Shaping a nanobody against an iridovirus sulfhydryl oxidase

The starting design is a nanobody that lays its CDR3 loop across a largely helical face of a sulfhydryl oxidase from the Iridoviridae, with CDR1 and CDR2 in support. Every structure and every change in binding described here comes from computer prediction, not from experiment.

Target sequence: MSVYSFEPAGFGPRLWFVLHTAAAAAPTVLTPADRAAWLALLRNLHVLIPCKTCRTNYIKKIAHIDVDNWLRTRDDLFDLTVRIHNSVNGALGKPQFCPRAAAKLYGNGTARGVAVRRSR

Starting nanobody: QVQLVESGGGLVQAGGSLTLSCVASGRSVSDFTVGWFRQAPGKEREFVAAIKGRDGSTNYADSVKGRFTISRDDAKNTVYLQMNSLKPEETAVYYCAAIDLDLTHYLDEVFDYWGQGTQVTVSS

Computed backbone of the complex, before any changes:
């Protein structure tokens, strides 16, 4: 038996870790090219989700969210990735991340570094 | 871990008013888009109104615009639906629902959290 599995419990945390870490490392202000690349990624992220139910739920939700309003700054992008994560977990009955707690875990020691959103 | 509990339903005469409440627990109601849906007997559940957590903007089904008002009280962690000039065809079970995303279309199938529902009966 393989020690690793493609079950949501084995794959999901790694997918979200990569997504949140990448969002937290994005430029403080996204260029139009950054926004286009992130939008394309988020709309196609389902190909990385091995659970059929999870994939179906993600596709439905991403089709109806207003992603264009979320992709101006790193802080908005990171918040979007947390909210997508919570929405998927909510559909599965799993625990929720507080957005401020997630920002501390992935972004910096100060969730109030939301002032970073104002960039200077 | 998020729970939603509706209250305020009941019997009202046509043209009357009711206020529904949806109390959230586990997380702040301002973290969510909160919507009201309703389901009449033998019909599909339909969207009534929503309020977005991020900016507090609201949306209404065309059939209720001008008569219904959705609002939020963050201190009480509660969303309200004020329903005025009620019509008999608005008899339904009313559900509070929430999702952690801002939406452009309010389909019941994308909402993650649901209350138990509260009956509203509008007599002619």
């Amino acid at each position: 038996m393989s020690v690793y599995s493609f079950e949501p419990a084995g794959f999901g945390p790694r997918l979200w870790f990569v997504l949140h870490t990448a969002a937290a490392a994005a430029p403080t202000v996204l260029t139009p090219a950054d926004r286009a690349a992130w939008l394309a990624l988020l709309r196609n992220l389902h190909v990385l989700i091995p659970c059929k139910t999870c994939r179906t739920n993600y596709i439905k939700k991403i089709a109806h969210i207003d992603v264009d309003n979320w992709l101006r700054t790193r802080d908005d992008l990171f918040d979007l990735t947390v909210r997508i994560h919570n929405s998927v977990n909510g559909a599965l009955g799993k625990p929720q991340f507080c957005p401020r707690a997630a920002a501390k875990l992935y972004g910096n020691g100060t969730a109030r570094g939301v002032a970073v959103r104002r960039s200077r | 871990q998020v729970q939603l509990v509706e209250s305020g339903g009941g019997l009202v005469q046509a043209g009357g008013s009711l206020t529904l409440s949806c109390v959230a627990s586990g997380r702040s109601v301002s973290d969510f888009t909160v919507g009201w849906f309703r389901q009449a007997p033998g019909k599909e559940r339909e969207f009534v109104a929503a309020i977005k957590g991020r900016d507090g903007s609201t949306n209404y089904a065309d059939s209720v615009k001008g008569r219904f008002t959705i609002s939020r009280d963050d201190a009480k962690n509660t969303v309200y639906l004020q329903m005025n000039s009620l019509k008999p065809e608005e008899t339904a079970v009313y559900y509070c629902a929430a999702i952690d995303l801002d939406l452009t279309h309010y389909l019941d199938e994308v909402f993650d959290y649901w209350g138990q529902g509260t009956q509203v009966t509008v007599s002619s």

Residues are numbered sequentially along each chain, not by an antibody scheme. In CDR3, Leu101 rests on the target's Ile65, Arg83 and Ile84, and Leu103 on its His64 and Ile65. The binder's Asp102 and Thr104 pair backbone to backbone with target Asp66 and His64, while its Asp100 and Asp112 form salt bridges with target Arg83 and Lys61. From CDR2, Arg54 reaches the target's Trp70 and Asp76. This design is the first reference, and any variant that improves on the reference replaces it.

1. D100F, L103I and D112K together are expected to hurt badly, and the variant has no reliable placement on the target. It gives up the acids that paired with target Arg83 and Lys61, and reshapes the leucine on Ile65. A lysine facing Lys61 could be repelled, but the blame cannot be divided among the substitutions.

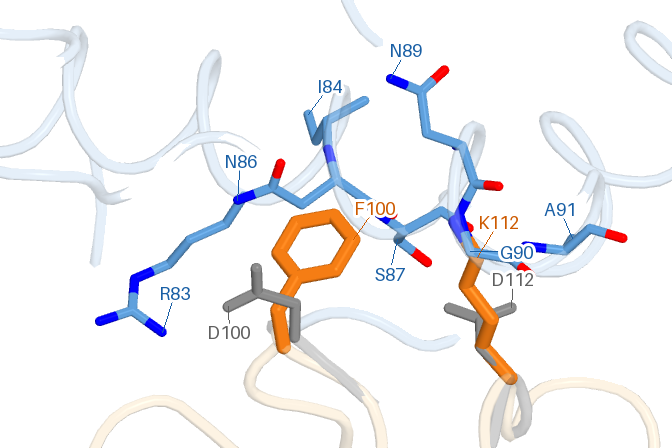
D100F and D112K laid onto the reference pose near target Arg83, Asn86 and Ser87, with old side chains gray, new ones orange and target residues blue. Dashes in these pictures mark polar contacts in a single prediction; only those that persist from model to model count as bonds in the text.

2. D102E is expected to help. The glutamate keeps the backbone bond to target Asp66 and the packing on Trp70, and adds a hydrogen bond to Trp70. Its extra reach seems to outweigh a like charge near Asp66 and the loss of binder Leu103's contact with His64. This variant becomes the reference.

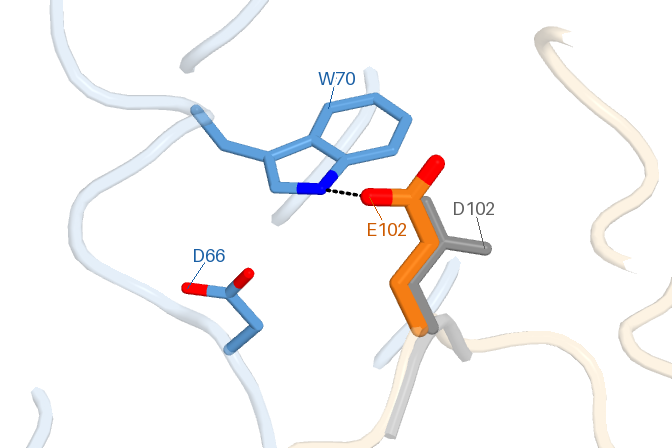
D102E with target Asp66 and Trp70.

3. On its own, D100G is expected to hurt severely, leaving no convincing pose. Asp100 packed against target Arg83 and Asn86, with a salt bridge to the former and a hydrogen bond to the latter. Glycine offers no side chain for this polar site and may also loosen the loop.

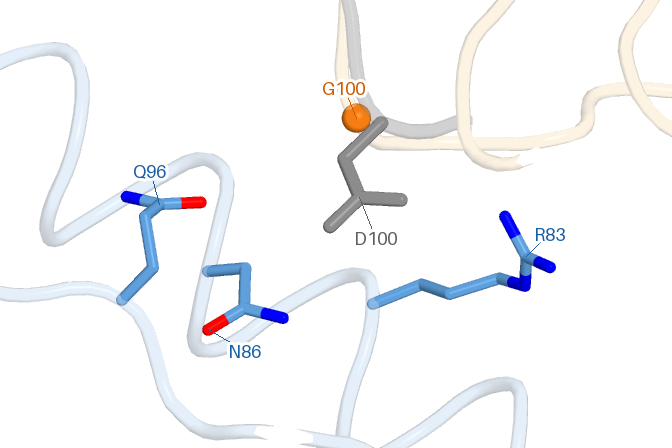
D100G laid onto the reference pose, with target Arg83, Asn86 and Gln96.

4. Combining I99L, E102R and L103M is also expected to hurt a great deal, with no dependable pose. Ile99 only grazed target Lys61 and Ser87, whereas Glu102 bonded to Trp70 and Leu103 sat on Ile65. Arginine might seem a natural partner for the target's Asp66, but any such benefit fails to rescue this combination.

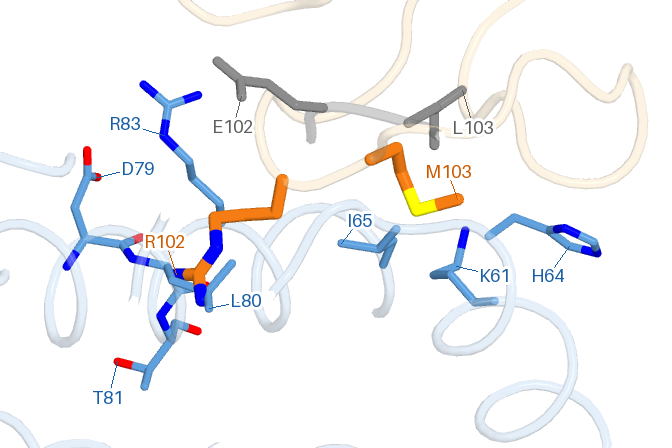
E102R and L103M laid onto the reference pose, near target His64, Ile65 and Leu80.

5. R27H, R54K and Y113H are expected to hurt heavily, and the nanobody finds no clear seat. Arg27 in CDR1 and Tyr113 in CDR3 both hydrogen-bonded to target Gln96, while Arg54 lay on Trp70 and paired with Asp76. Lysine keeps the charge but lacks arginine's flat end for resting on a ring, one possible cause among several.

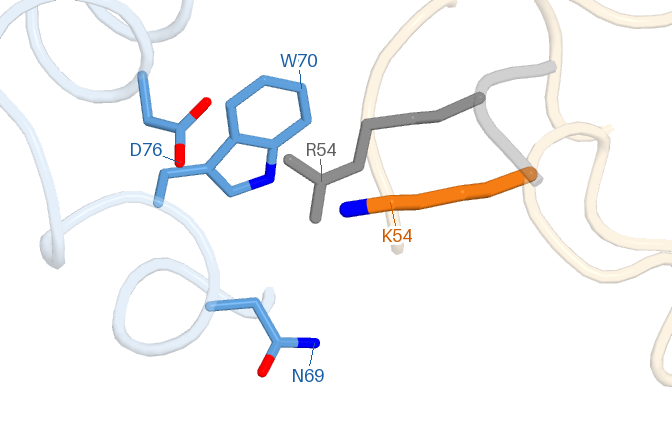
R54K with target Asn69, Trp70 and Asp76.

6. With D31E, L101G and L103I, the change is expected to hurt sharply, and no trustworthy pose emerges. Asp31 in CDR1 bonded to target Arg83 through its backbone, which glutamate could in principle do too. A likelier problem is stripping Leu101 from Ile65, Arg83, Ile84 and Ser87 while altering its neighbor Leu103.

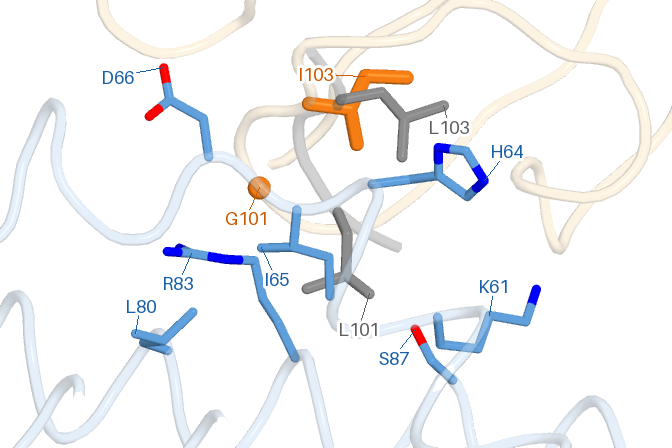
L101G and L103I with target His64, Ile65, Arg83 and Ser87.

7. D100E, L107P and V110A are expected to help. Glu100 retains the packing on target Arg83 and Asn86 and the hydrogen bond to Asn86, but swaps the salt bridge for a bond from its backbone to Arg83. That salt bridge therefore appears dispensable. Pro107 and Ala110 still touch target His64, though position 110 loses its backbone bond to Lys61. Binder Leu103 returns to His64 and His105 gains a hydrogen bond to it, suggesting a better-seated loop. No substitution can be credited alone, and all three enter the reference.

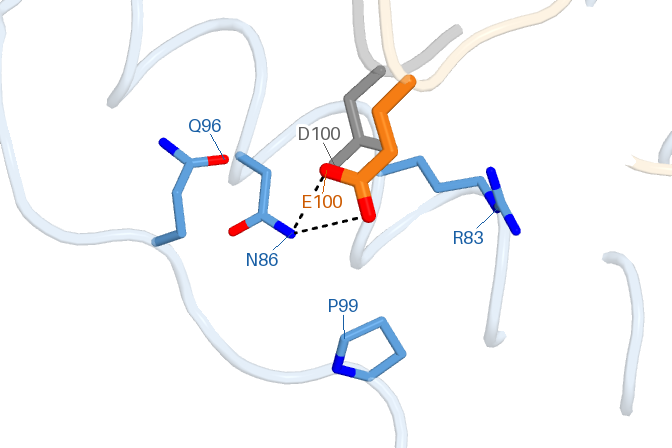
D100E with target Arg83, Asn86, Gln96 and Pro99.

8. P107A is expected to make little difference. Alanine only brushes target His64, where proline packed, but binder Glu109 gains contact with that histidine and may compensate. The proline ring seems inessential, although the reference keeps it.

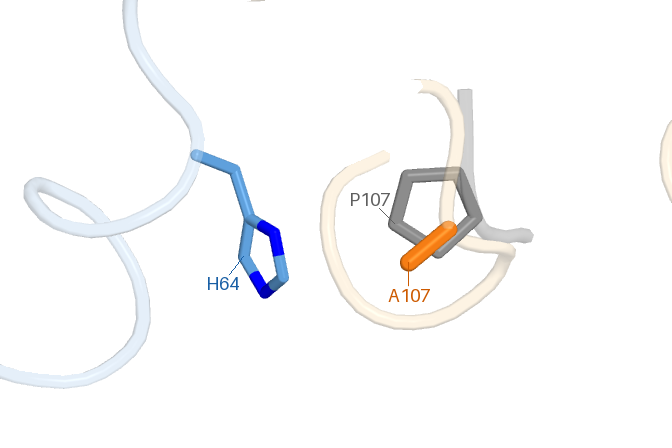
P107A with target His64.

9. In CDR2, G53L and D55G are expected to help. Neither position had a lasting contact with the target. Leu53 now lies against target Trp70, a good match between a greasy side chain and an aromatic ring, while Gly55 stays clear. The new packing is the plausible explanation, though glycine could assist by easing the turn. Both are carried forward.

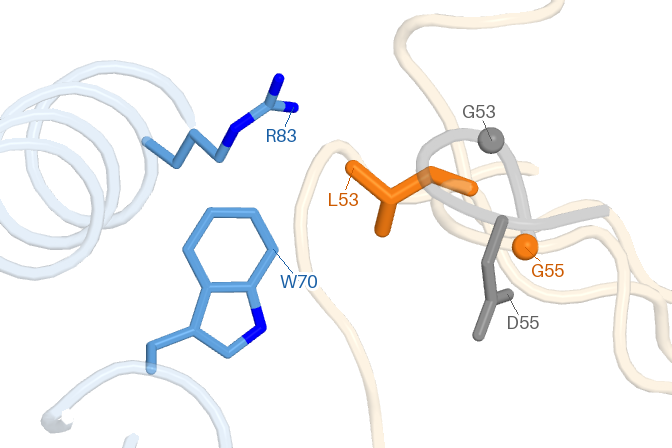
G53L and D55G with target Trp70 and Arg83.

10. K52R is expected to leave binding about where it was. Lys52 in CDR2 had no consistent partner, and arginine forms a salt bridge with target Asp66. However, binder Glu102 loses a hydrogen bond it had acquired to target Asn69, so the gain and loss may cancel. The reference stands.

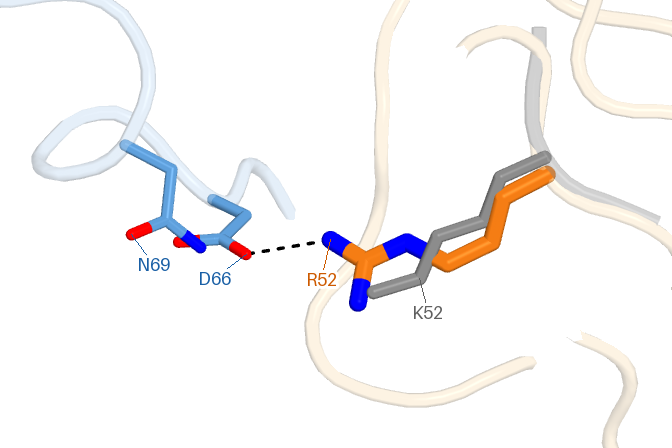
K52R with target Asp66 and Asn69.

11. R27K, D112N and Y113F are expected to hurt. Position 27 only skims target Gln96 with either residue. Asn112 hydrogen-bonds to Lys61 and Ser87 but cannot form the salt bridge, and Phe113 lacks the hydroxyl that bonded to Gln96. Binder Glu100 also stops packing on Arg83. These modest chemical changes suggest that the charge, the hydroxyl or both matter.

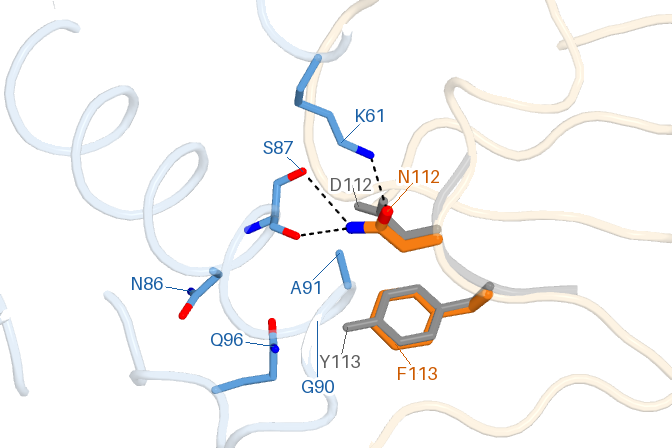
D112N and Y113F with target Lys61, Ser87 and Gln96.

12. The set R54S, L101I and Y113P is expected to hurt greatly, with no credible pose. Serine is too short to replace Arg54's contacts with target Trp70, Asp76 and the Asn69 backbone. Isoleucine changes the shape presented to Ile65 and Ile84, and proline removes the hydroxyl for Gln96. Any of these could be responsible.

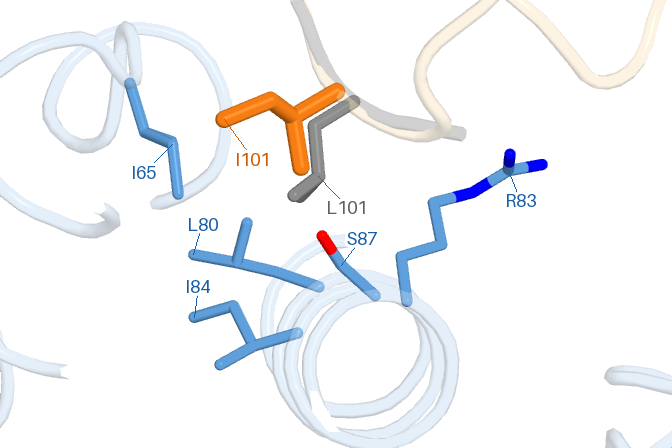
L101I laid onto the reference pose, with target Ile65, Arg83 and Ile84.

13. I99M, L101G and D112T are expected to hurt badly, and the placement becomes uncertain. Ile99 had little contact to lose. The others remove Leu101's packing on target Ile65, Arg83 and Ile84 and Asp112's pairing with Lys61, making them the stronger suspects.

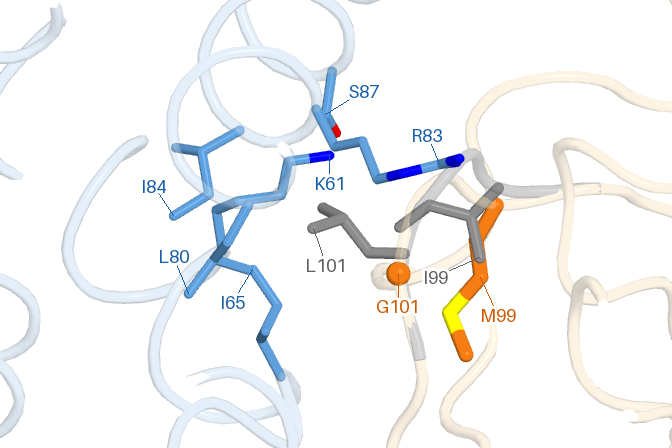
L101G and I99M laid onto the reference pose, with target Lys61, Ile65, Ile84 and Ser87.

14. Pairing I99T with L103F is expected to hurt severely, leaving no well-defined pose. Phenylalanine may be too bulky for leucine's spot on target His64 and Ile65. Ile99 makes only glancing contact, but it could support the loop in a way threonine cannot.

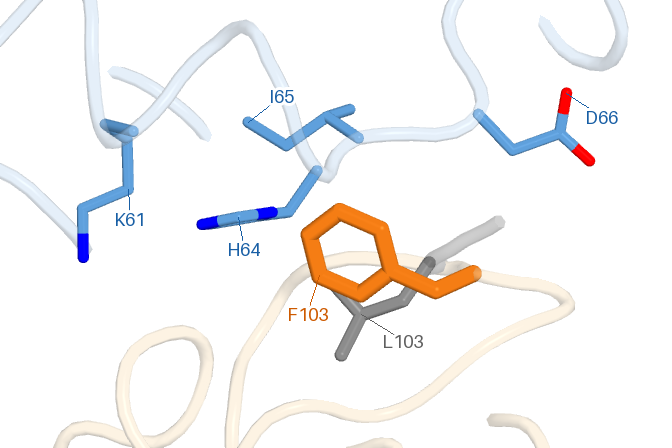
L103F laid onto the reference pose, with target His64, Ile65 and Asp66.

15. S28T with K52R is expected to have essentially no effect. Position 28 in CDR1 stays out of steady contact, and Arg52 again pairs with target Asp66. No bond is lost elsewhere this time, so the contacts do not explain the flat result. The reference is unchanged.

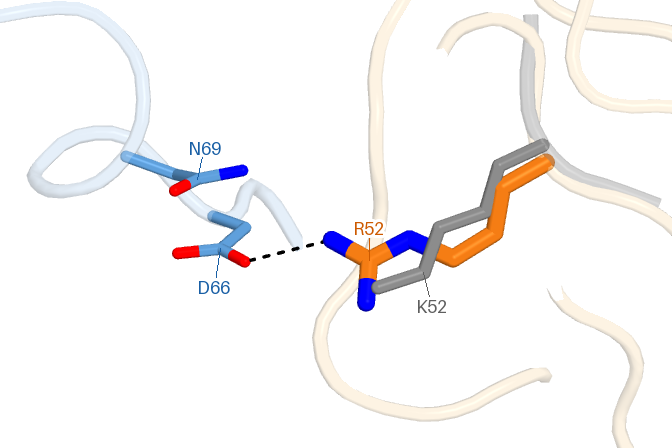
K52R with target Asp66 and Asn69.

16. L103E and D112S are expected to hurt substantially, with no secure pose. The first puts a charge where leucine covered target His64 and Ile65, and the second removes the charge that met Lys61. Both look unfavorable, though neither is isolated.

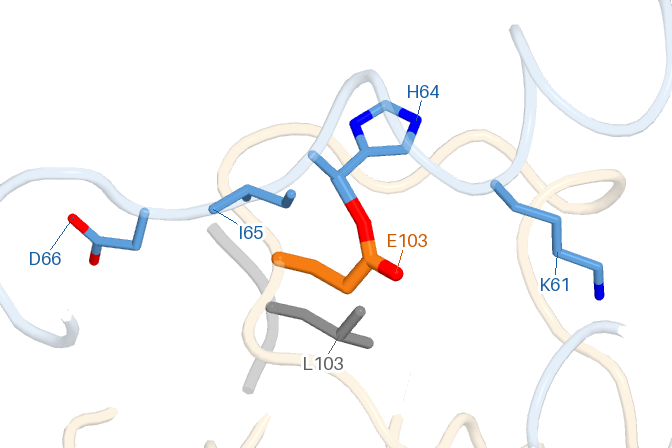
L103E laid onto the reference pose, with target Lys61, His64, Ile65 and Asp66.

The best design is variant 9, which carries G53L, D55G, D100E, D102E, L107P and V110A. It is predicted to bind far better than the start, with moderate confidence in its modelled interface.

Final nanobody: QVQLVESGGGLVQAGGSLTLSCVASGRSVSDFTVGWFRQAPGKEREFVAAIKLRGGSTNYADSVKGRFTISRDDAKNTVYLQMNSLKPEETAVYYCAAIELELTHYPDEAFDYWGQGTQVTVSS

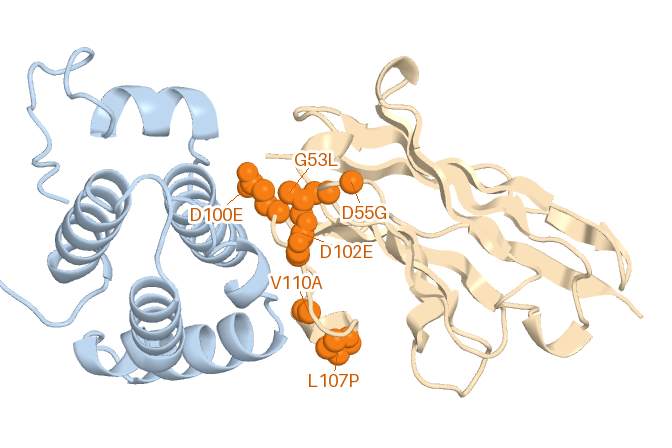
The final complex, with the target pale blue, the binder pale orange and side chains that differ from the start as orange spheres.

For this target, the predictions favor a hydrophobic center with polar anchors around it. Binder Leu101 and Leu103 cover the patch around target Ile65, while the backbones of positions 102 and 104 pair with Asp66 and His64. Glutamate suits binder position 100, against Arg83 and Asn86, and position 102, reaching Asn69 and Trp70. The target's Trp70 also accommodates binder Leu53 and Arg54, the latter paired with Asp76. Binder Asp112 meets Lys61 and Ser87, and Tyr113 supplies a hydroxyl for Gln96.

Alanine is tolerated at binder position 107, and a salt bridge from position 52 brings no predicted gain. The predictions argue most directly against glycine at 100. They also discourage replacing Leu101 or Leu103, removing the acid at 112, or altering Arg54, Ile99 or Tyr113, though those positions were only ever changed in combination with others.